The target is a response regulatory domain-containing protein from unclassified Acidobacteriota, and the sequence here may be just one domain of it.

Target sequence: MNTFDSAGPSKRPVALLVEDHADTRQMYAEFLSFAYDVVEAGDGAQALALARERRPDVLITDLSLPVIDGFELVERVRKDPGLAGIAIICLSGYGGHQHDERAREAGCDRILQKPCTPDTLADVAAELLRERAGEA

The starting design is a 65-residue minibinder: QLSKEEIREIKRAFFEILIKEWKLILEAYEEAIAQGEDIEEAKERFYQQLKALFQKYREFVRALQ

This is the structural model for those sequences.
């Protein structure tokens, strides 16, 4: 197994977590912080600004967000050449799969149905980042 | 005085316990829906239980420091 400076002691992959429900966002962020440098956003406009500023390795976003919704956020990230390669996990609301095709068309790599546990979220993120590292 | 690494390990161990409780709360929500409970009532109870669970975590972390 190769070891590179990107996995050094003080350097972790950056996860941008976008969720407007503060308690849920804090719980996910705390669990992810065991393996990631977590950047939090409470709405789509803040998320887009932070995506441009921080260039995260993975974007984890609720599809239902205020200001700019998650579909538009993902579309804008995919249209930005500097961000288009970011791994994207989308959290779909309760009540089924009506928006899955739209989410995939916007550019989500994975769609998780809410409610989901933070360990499931972390496992999916790790899988996507392994795939991304294999493509590079 | 605990090291940063020891605190991190303790927090992770406690959070793993909380994840098990989260899964039980989720299973109870899914069972309630399957038994025909009103969706909005089941969602409200789910969120209140999850909020209480996360408050336990925050209190635990505060006591560590």
């Amino acid at each position: 197994m190769n070891t590179f400076d990107s996995a050094g002691p003080s350097k972790r992959p950056v996860a941008l977590l976008v969720e407007d429900h503060a308690d849920t966002r804090q719980m996910y962020a705390e669990f992810l912080s065991f393996a990631y440098d977590v950047v939090e956003a409470g709405d789509g406009a803040q998320a887009l600004a932070l995506a441009r500023e921080r260039r995260p390795d993975v974007l984890i976003t609720d599809l239902s967000l205020p200001v700019i919704d998650g579909f538009e956020l993902v579309e804008r990230v995919r249209k930005d050449p500097g961000l288009a390669g970011i791994a994207i996990i989308c959290l779909s609301g309760y009540g089924g799969h009506q928006h899955d095709e739209r989410a995939r068309e916007a550019g989500c790599d994975r769609i998780l149905q809410k409610p989901c546990t933070p360990d499931t979220l972390a496992d999916v993120a790790a899988e996507l980042l392994r795939e991304r590292a294999g493509e590079a | 005085q605990l090291s940063k690494e020891e605190i991190r390990e303790i927090k992770r161990a406690f959070f793993e316990i909380l994840i098990k409780e989260w899964k039980l709360i989720l299973e109870a929500y899914e069972e309630a829906i399957a038994q025909g409970e009103d969706i909005e009532e089941a969602k409200e109870r789910f969120y209140q239980q999850l909020k209480a669970l996360f408050q336990k975590y925050r209190e635990f972390v505060r006591a560590l420091q």

The site combines a helical stretch of the target, running from D23 to F34, with the region from K114 to D119 and a loop around Y94. The binder meets it with two helices. All structures and outcomes described here are computed predictions of the interface, not measurements. Each design is made from and compared with the baseline, the best design so far. Substitutions are always in the binder.

## Design 1: positions 22 and 46

Q: What do W22I and F46L do?

A: The design ranks far worse and is set aside. In the baseline, W22 on helix 1 lies against target M27, Y28, T117 and P118, and F46 on helix 2 meets target P115. The variant cannot be placed reliably. Smaller side chains may underfill the interface, though neither substitution is isolated.

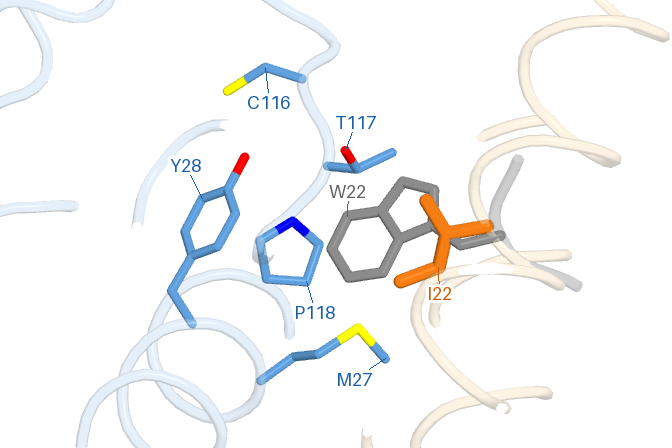
W22I laid onto the earlier pose, with the old side chain gray, the new one orange, and target M27, Y28, C116, T117 and P118 blue. These views use one predicted model apiece and draw its polar contacts as dashes; the text goes by what most predictions agree on, which may be fewer bonds.

## Design 2: positions 46, 51 and 54

Q: How does the binder fare with F46L, K51R and F54D?

A: Predicted binding is far weaker, so the baseline stays. These helix 2 substitutions leave no trustworthy pose. Originally F46 meets target P115, K51 grazes target D23, and F54 covers target Q26 and M27. Replacing that last ring with a negative charge could be costly, but F46L is also a suspect.

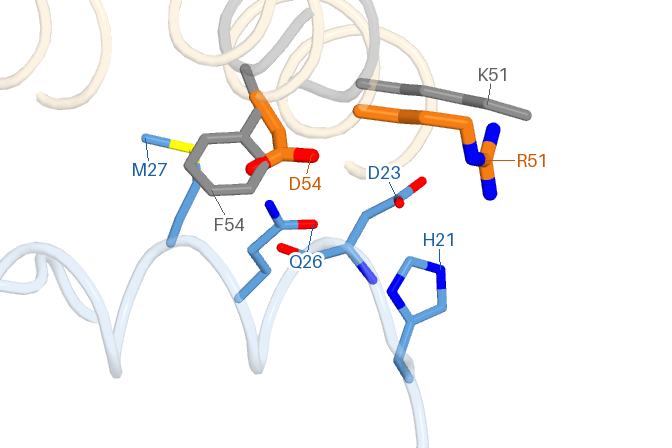
F54D and K51R near target H21, D23, Q26 and M27.

## Design 3: positions 10 and 21

Q: What comes of I10K and E21Q?

A: This design is predicted to bind better and becomes the baseline. Both substitutions are on helix 1 and make the binder more positive. Neither position holds a steady contact with the target before or after, so the contacts do not explain the gain.

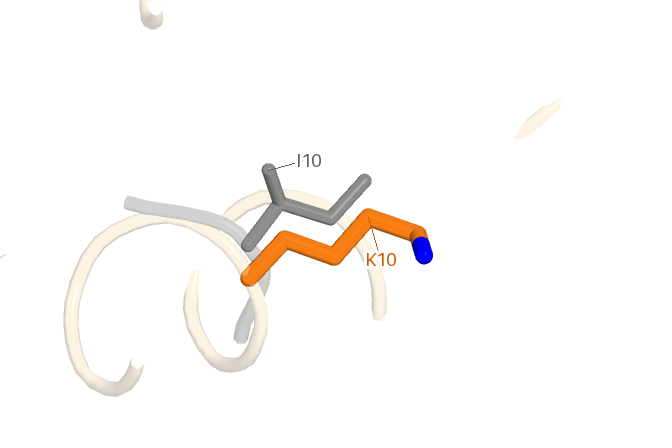
I10K, with no target residue close enough to draw.

## Design 4: position 8

Q: What is the effect of R8K?

A: It ranks about the same and is not kept. Binder R8, on helix 1, rests on target F34 and hydrogen-bonds to its backbone, close to the positive target R12. Lysine keeps the packing and the like-charge pairing but loses the hydrogen bond, which apparently matters little.

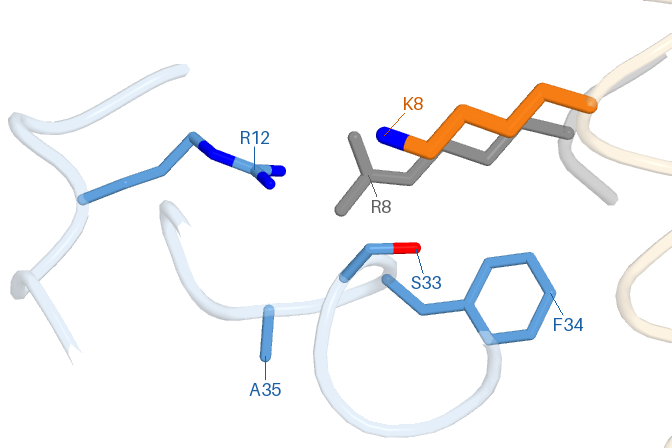
R8K near target R12, S33, F34 and A35.

## Design 5: positions 12 and 46

Q: What happens with R12V and F46M?

A: Predicted binding is weaker, and both are dropped. Binder V12 keeps the contact with target F34 and adds target F4, while M46 still meets target P115. Elsewhere, binder R8 leaves target F34 and binder Y47 loses its hydrogen bond to target Y94. Those losses may outweigh the added packing.

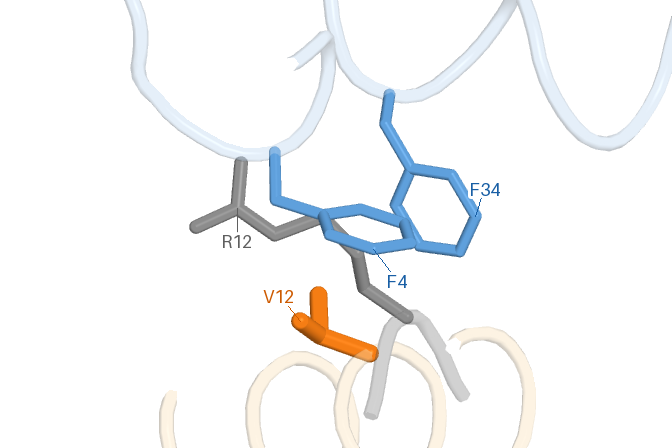
R12V beside target F4 and F34.

## Design 6: positions 8 and 22

Q: How do R8E and W22Y perform together?

A: The pair ranks worse, leaving the baseline unchanged. Binder E8 only brushes target F34, without arginine's hydrogen bond or its like-charge pairing with target R12. Binder Y22 retains target M27, T117 and P118 and hydrogen-bonds to the target's C116 backbone, but misses target Y28. Either substitution could be responsible.

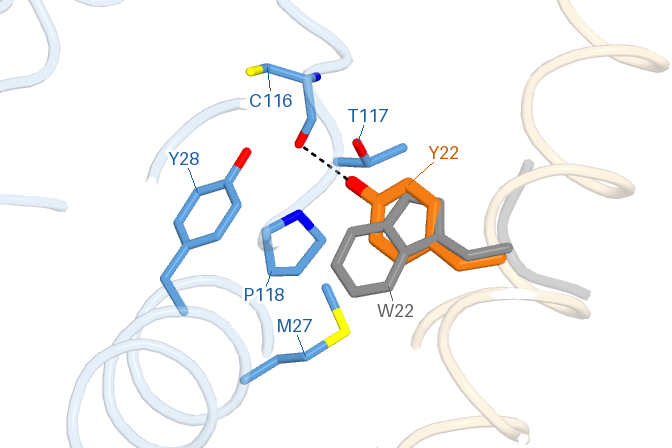
W22Y among target M27, Y28, C116, T117 and P118.

## Design 7: positions 19 and 43

Q: What follows from I19R and K43M?

A: The design is predicted to bind worse and is not adopted. On helix 1, R19 forms a salt bridge with target D119 but gives up isoleucine's packing on target F31. On helix 2, M43 only skims target Y94, where lysine packed. The pose shifts, and binder K23 loses its own bridge to target D119, so the new charge pair seems merely to replace an existing one.

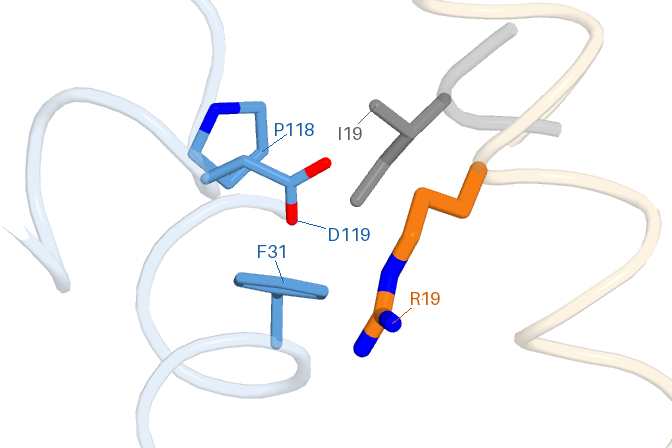
I19R near target F31, P118 and D119.

## Design 8: positions 12 and 47

Q: What about R12I with Y47R?

A: Predicted binding is much weaker, and the baseline holds. Binder R12 originally lies on target F34, while Y47 on helix 2 packs against target H21 and Y94 and hydrogen-bonds to the latter. No dependable pose emerges for the variant. A flexible, charged arginine may be a poor replacement for that ring, though R12I could contribute.

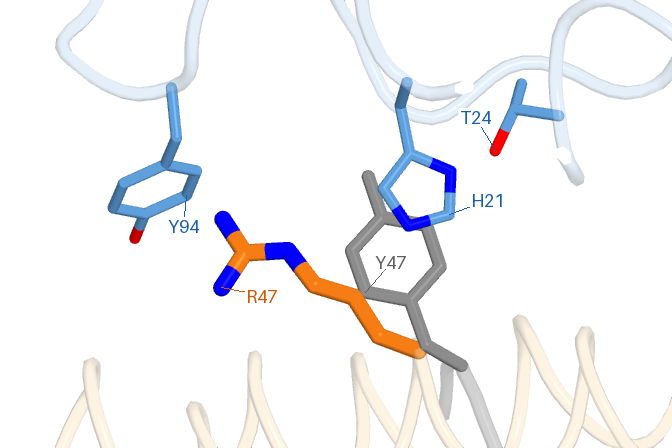
Y47R near target H21, T24 and Y94.

## Design 9: position 46

Q: What does F46Y do on its own?

A: It ranks far better and becomes the baseline. Tyrosine meets target P115 just as phenylalanine does, and aromatic rings generally suit proline. Binder F54 trades target Q26 and E30 for D23, binder Y57 gains target M27, and binder L50 loses it. The hydroxyl may reseat helix 2, but no new hydrogen bond accounts for so large a gain.

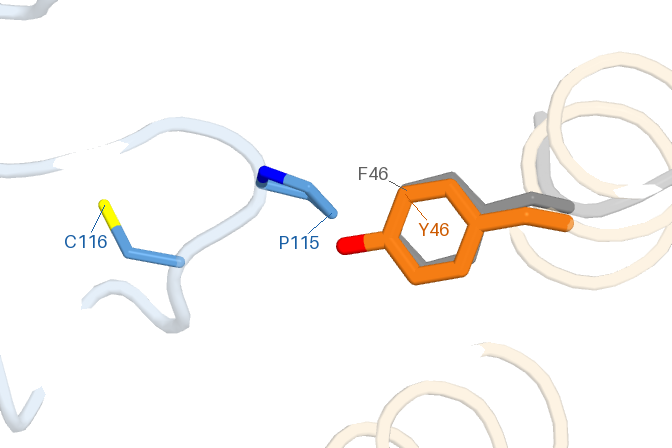
F46Y beside target P115 and C116.

## Design 10: positions 12 and 39

Q: Where do R12L and I39V leave the binder?

A: Predicted binding is about the same, so neither is kept. Binder L12 packs on target F34 as arginine does, suggesting that this contact needs no charge. The shorter V39, on helix 2, retreats to the fringe of target Y94 with no evident penalty.

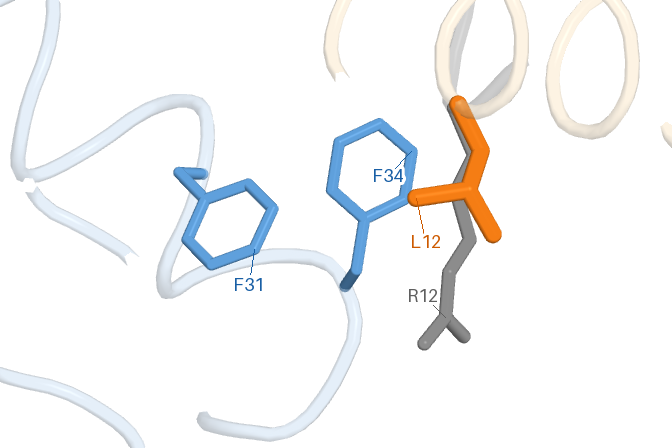
R12L beside target F31 and F34.

## Design 11: position 22

Q: How does W22Y fare alone?

A: It is predicted to bind worse, and tryptophan stays. The smaller ring keeps target M27, T117 and P118 but no longer reaches target Y28. Binder I19 also loses target P118, and the contacts of binder F54 and Y57 rearrange. In this setting, tryptophan probably fills the space more fully.

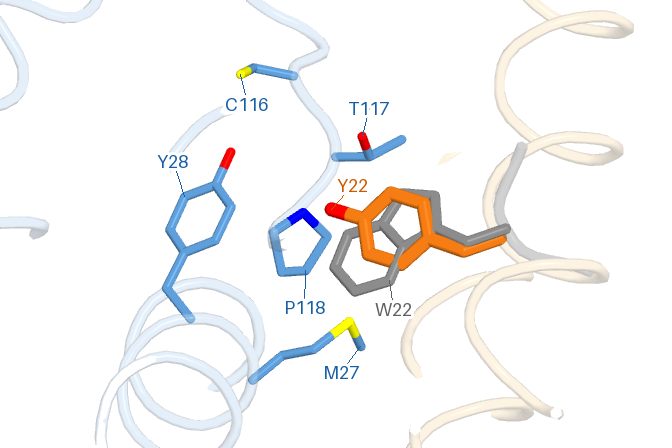
W22Y with target M27, Y28, C116, T117 and P118.

## Design 12: positions 23 and 57

Q: What results from K23Q and Y57F?

A: The design ranks far worse and is discarded. On helix 1, Q23 reduces a salt bridge with target D119 to a neutral hydrogen bond. On helix 2, F57 lacks the hydroxyl that bonds to target E30 and also loses target M27. Both acidic residues probably favor their original partners, though the cost cannot be divided between the substitutions.

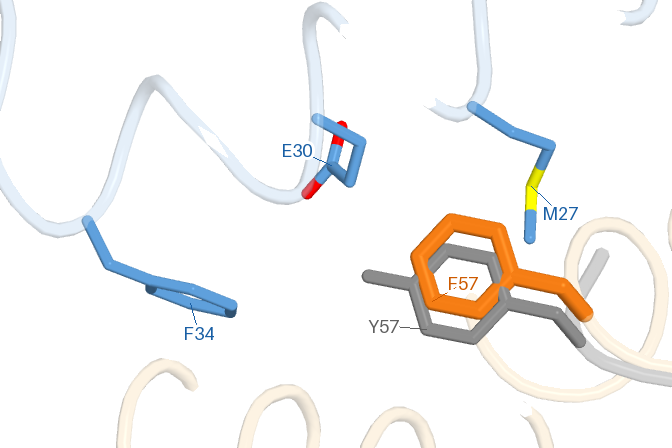
Y57F near target M27, E30 and F34.

## Design 13: positions 12 and 22

Q: What happens when R12L accompanies W22Y?

A: Predicted binding is far weaker, and the baseline remains. Binder L12 still rests on target F34. Binder Y22 loses target Y28 despite gaining a hydrogen bond to the target's C116 backbone, and its neighbors rearrange as in design 11. The contacts do not explain why this drop is larger.

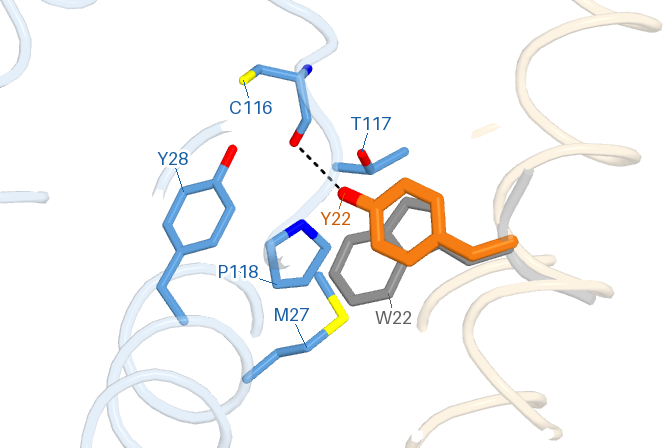
W22Y surrounded by target M27, Y28, C116, T117 and P118.

## Design 14: positions 1, 22 and 50

Q: How do Q1H, W22Y and L50E work together?

A: The design ranks better, and all three enter the baseline. Position 1, in the terminal loop, stays off the target, and Y22 loses target Y28 and T117. On helix 2, L50 has no steady contact, whereas E50 hydrogen-bonds to target T24 and packs on target T24 and M27. Binder K51 gains a salt bridge with target D23, and binder L26 reaches target T117. Since W22Y alone ranks worse, these new contacts plausibly compensate, though L50E is not isolated.

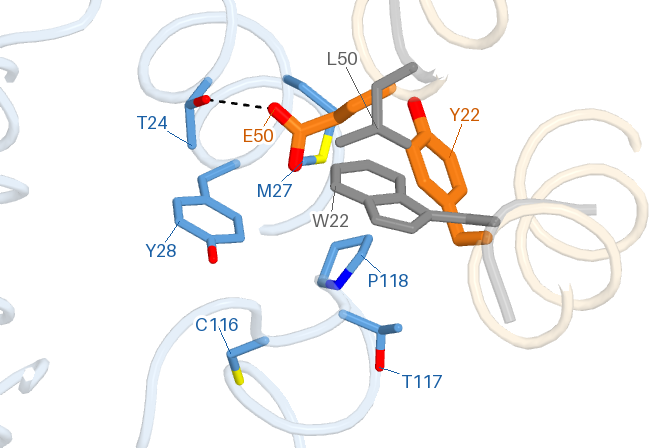
W22Y and L50E with target T24, M27, Y28, T117 and P118.

## Design 15: position 39

Q: What does I39V do by itself?

A: Predicted binding is essentially unchanged, and isoleucine stays. In this baseline, neither side chain touches the target consistently, so removing a methyl group probably has little to disturb.

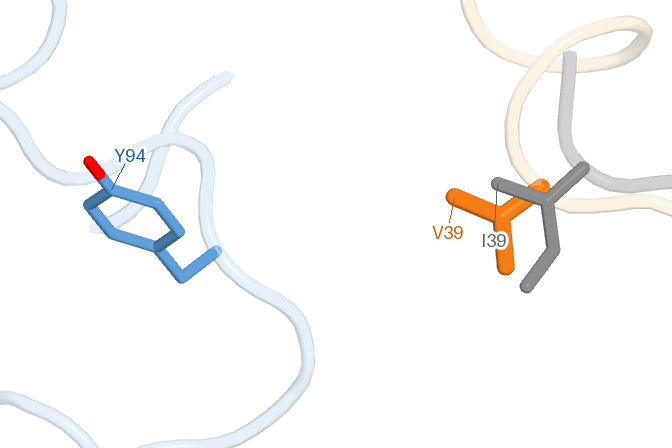
I39V near target Y94.

## Design 16: positions 8 and 58

Q: What is the outcome of R8E with R58K?

A: The binder is predicted to bind better, and both are carried forward. Binder E8 gives up hydrogen bonds to the backbone of target S33 and F34, and K58 on helix 2 loses arginine's hydrogen bond to target Q26. However, E8 removes a positive charge near target R12. Relieved repulsion may explain the gain, but R8E is not isolated and also appears in design 6, which ranks worse.

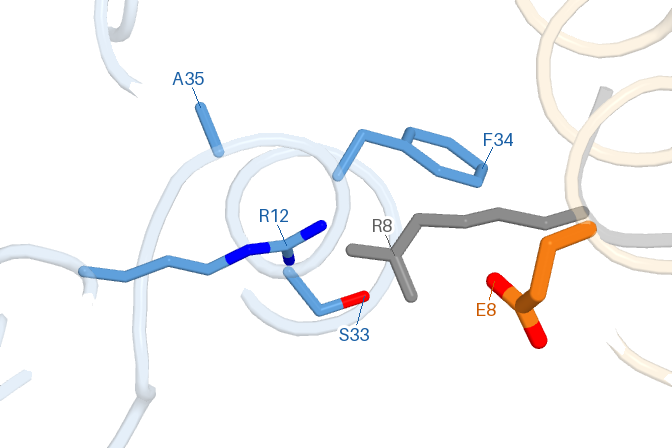
R8E beside target R12, S33, F34 and A35.

## Design 17: positions 28, 33 and 39

Q: What do A28L, I33V and I39V change?

A: The design ranks about level with the baseline, which stays. These substitutions on the two helices alter the size of nonpolar side chains that have no lasting contact with the target before or after.

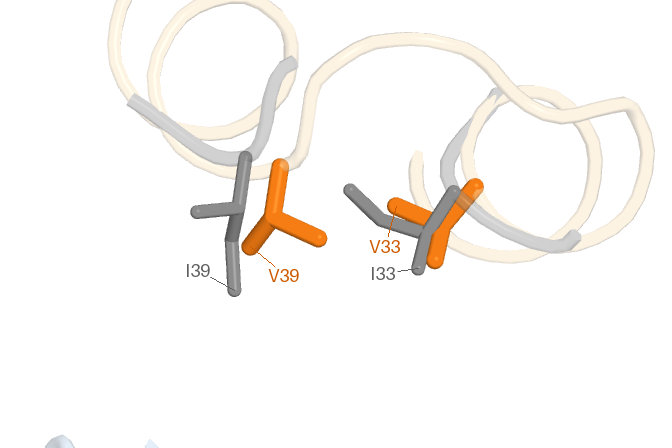
I39V and I33V, with no target residue close enough to draw.

## Design 18: positions 29 and 35

Q: How does the binder respond to Y29F and Q35S?

A: It is predicted to bind about as well, and neither helix 1 substitution is kept. Binder F29 retains target P115 and adds target Y94, which binder I33 now also touches. Position 35 stays clear of the target. The extra packing brings no evident benefit.

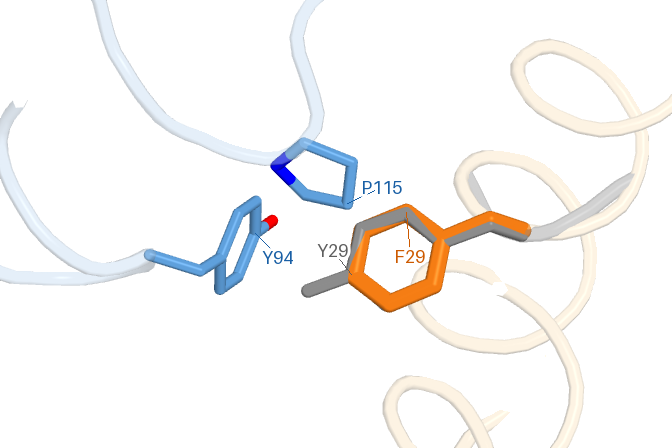
Y29F beside target Y94 and P115.

## Design 19: positions 24 and 39

Q: What comes of L24E and I39V?

A: The ranking is about the same, so the baseline stands. Neither position makes a steady target contact in either design, and the added charge on helix 1 appears tolerated.

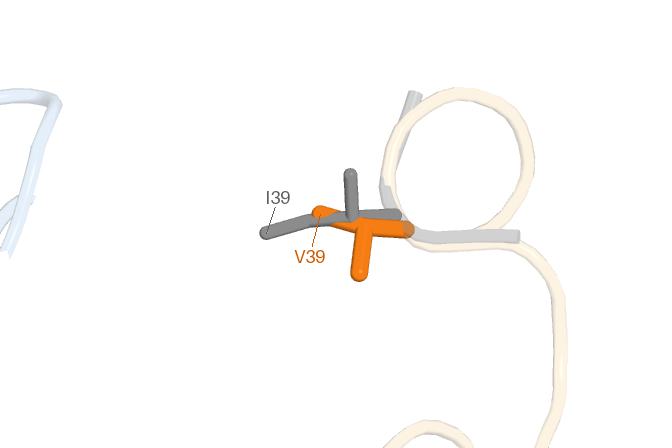
I39V, with no target residue within drawing range.

## The final design

Design 16 is the best overall. It carries Q1H, R8E, I10K, E21Q, W22Y, F46Y, L50E and R58K, ranks far better than the start, and has a confidently predicted interface.

Final sequence: HLSKEEIEEKKRAFFEILIKQYKLILEAYEEAIAQGEDIEEAKERYYQQEKALFQKYKEFVRALQ

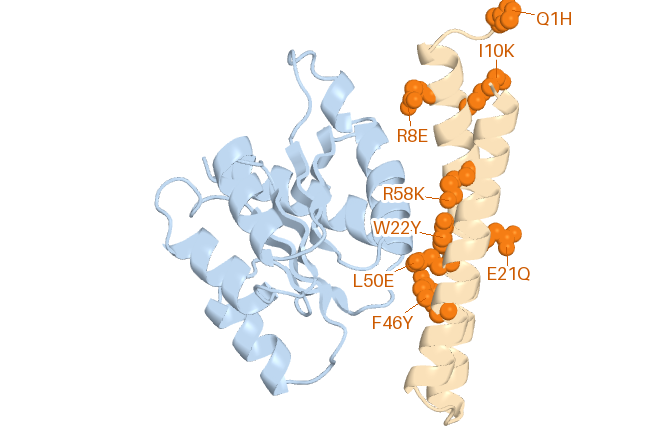
The final complex, with the target pale blue, the binder pale orange, and side chains that differ from the start as orange spheres.

## What this target wants

The predictions favor nonpolar packing at the center. Binder F15 and I19, never separated in a design that improves, cover target F31 and P118, while binder F15, F54 and an aromatic residue at 22 surround target M27. Tryptophan is preferred at 22 in a direct comparison, and tyrosine succeeds only alongside Q1H and L50E. Target P115 is met by binder L26, Y29, Y46 and Y47, with tyrosine at 46 giving the clearest single gain.

Around this center, the predictions favor matched polar partners: binder K11 and Y57 for target E30, binder K23 for target D119, binder K51 for target D23, and binder E50 for target T24. An acidic residue at binder position 8 may suit nearby target R12, though the evidence is mixed.

They disfavor designs that replace the rings at binder positions 22, 46, 47 or 54 with nonaromatic side chains, put arginine at 19, or remove both the charge at 23 and the hydroxyl at 57. These cautions all come from combined substitutions, so the individual costs remain uncertain.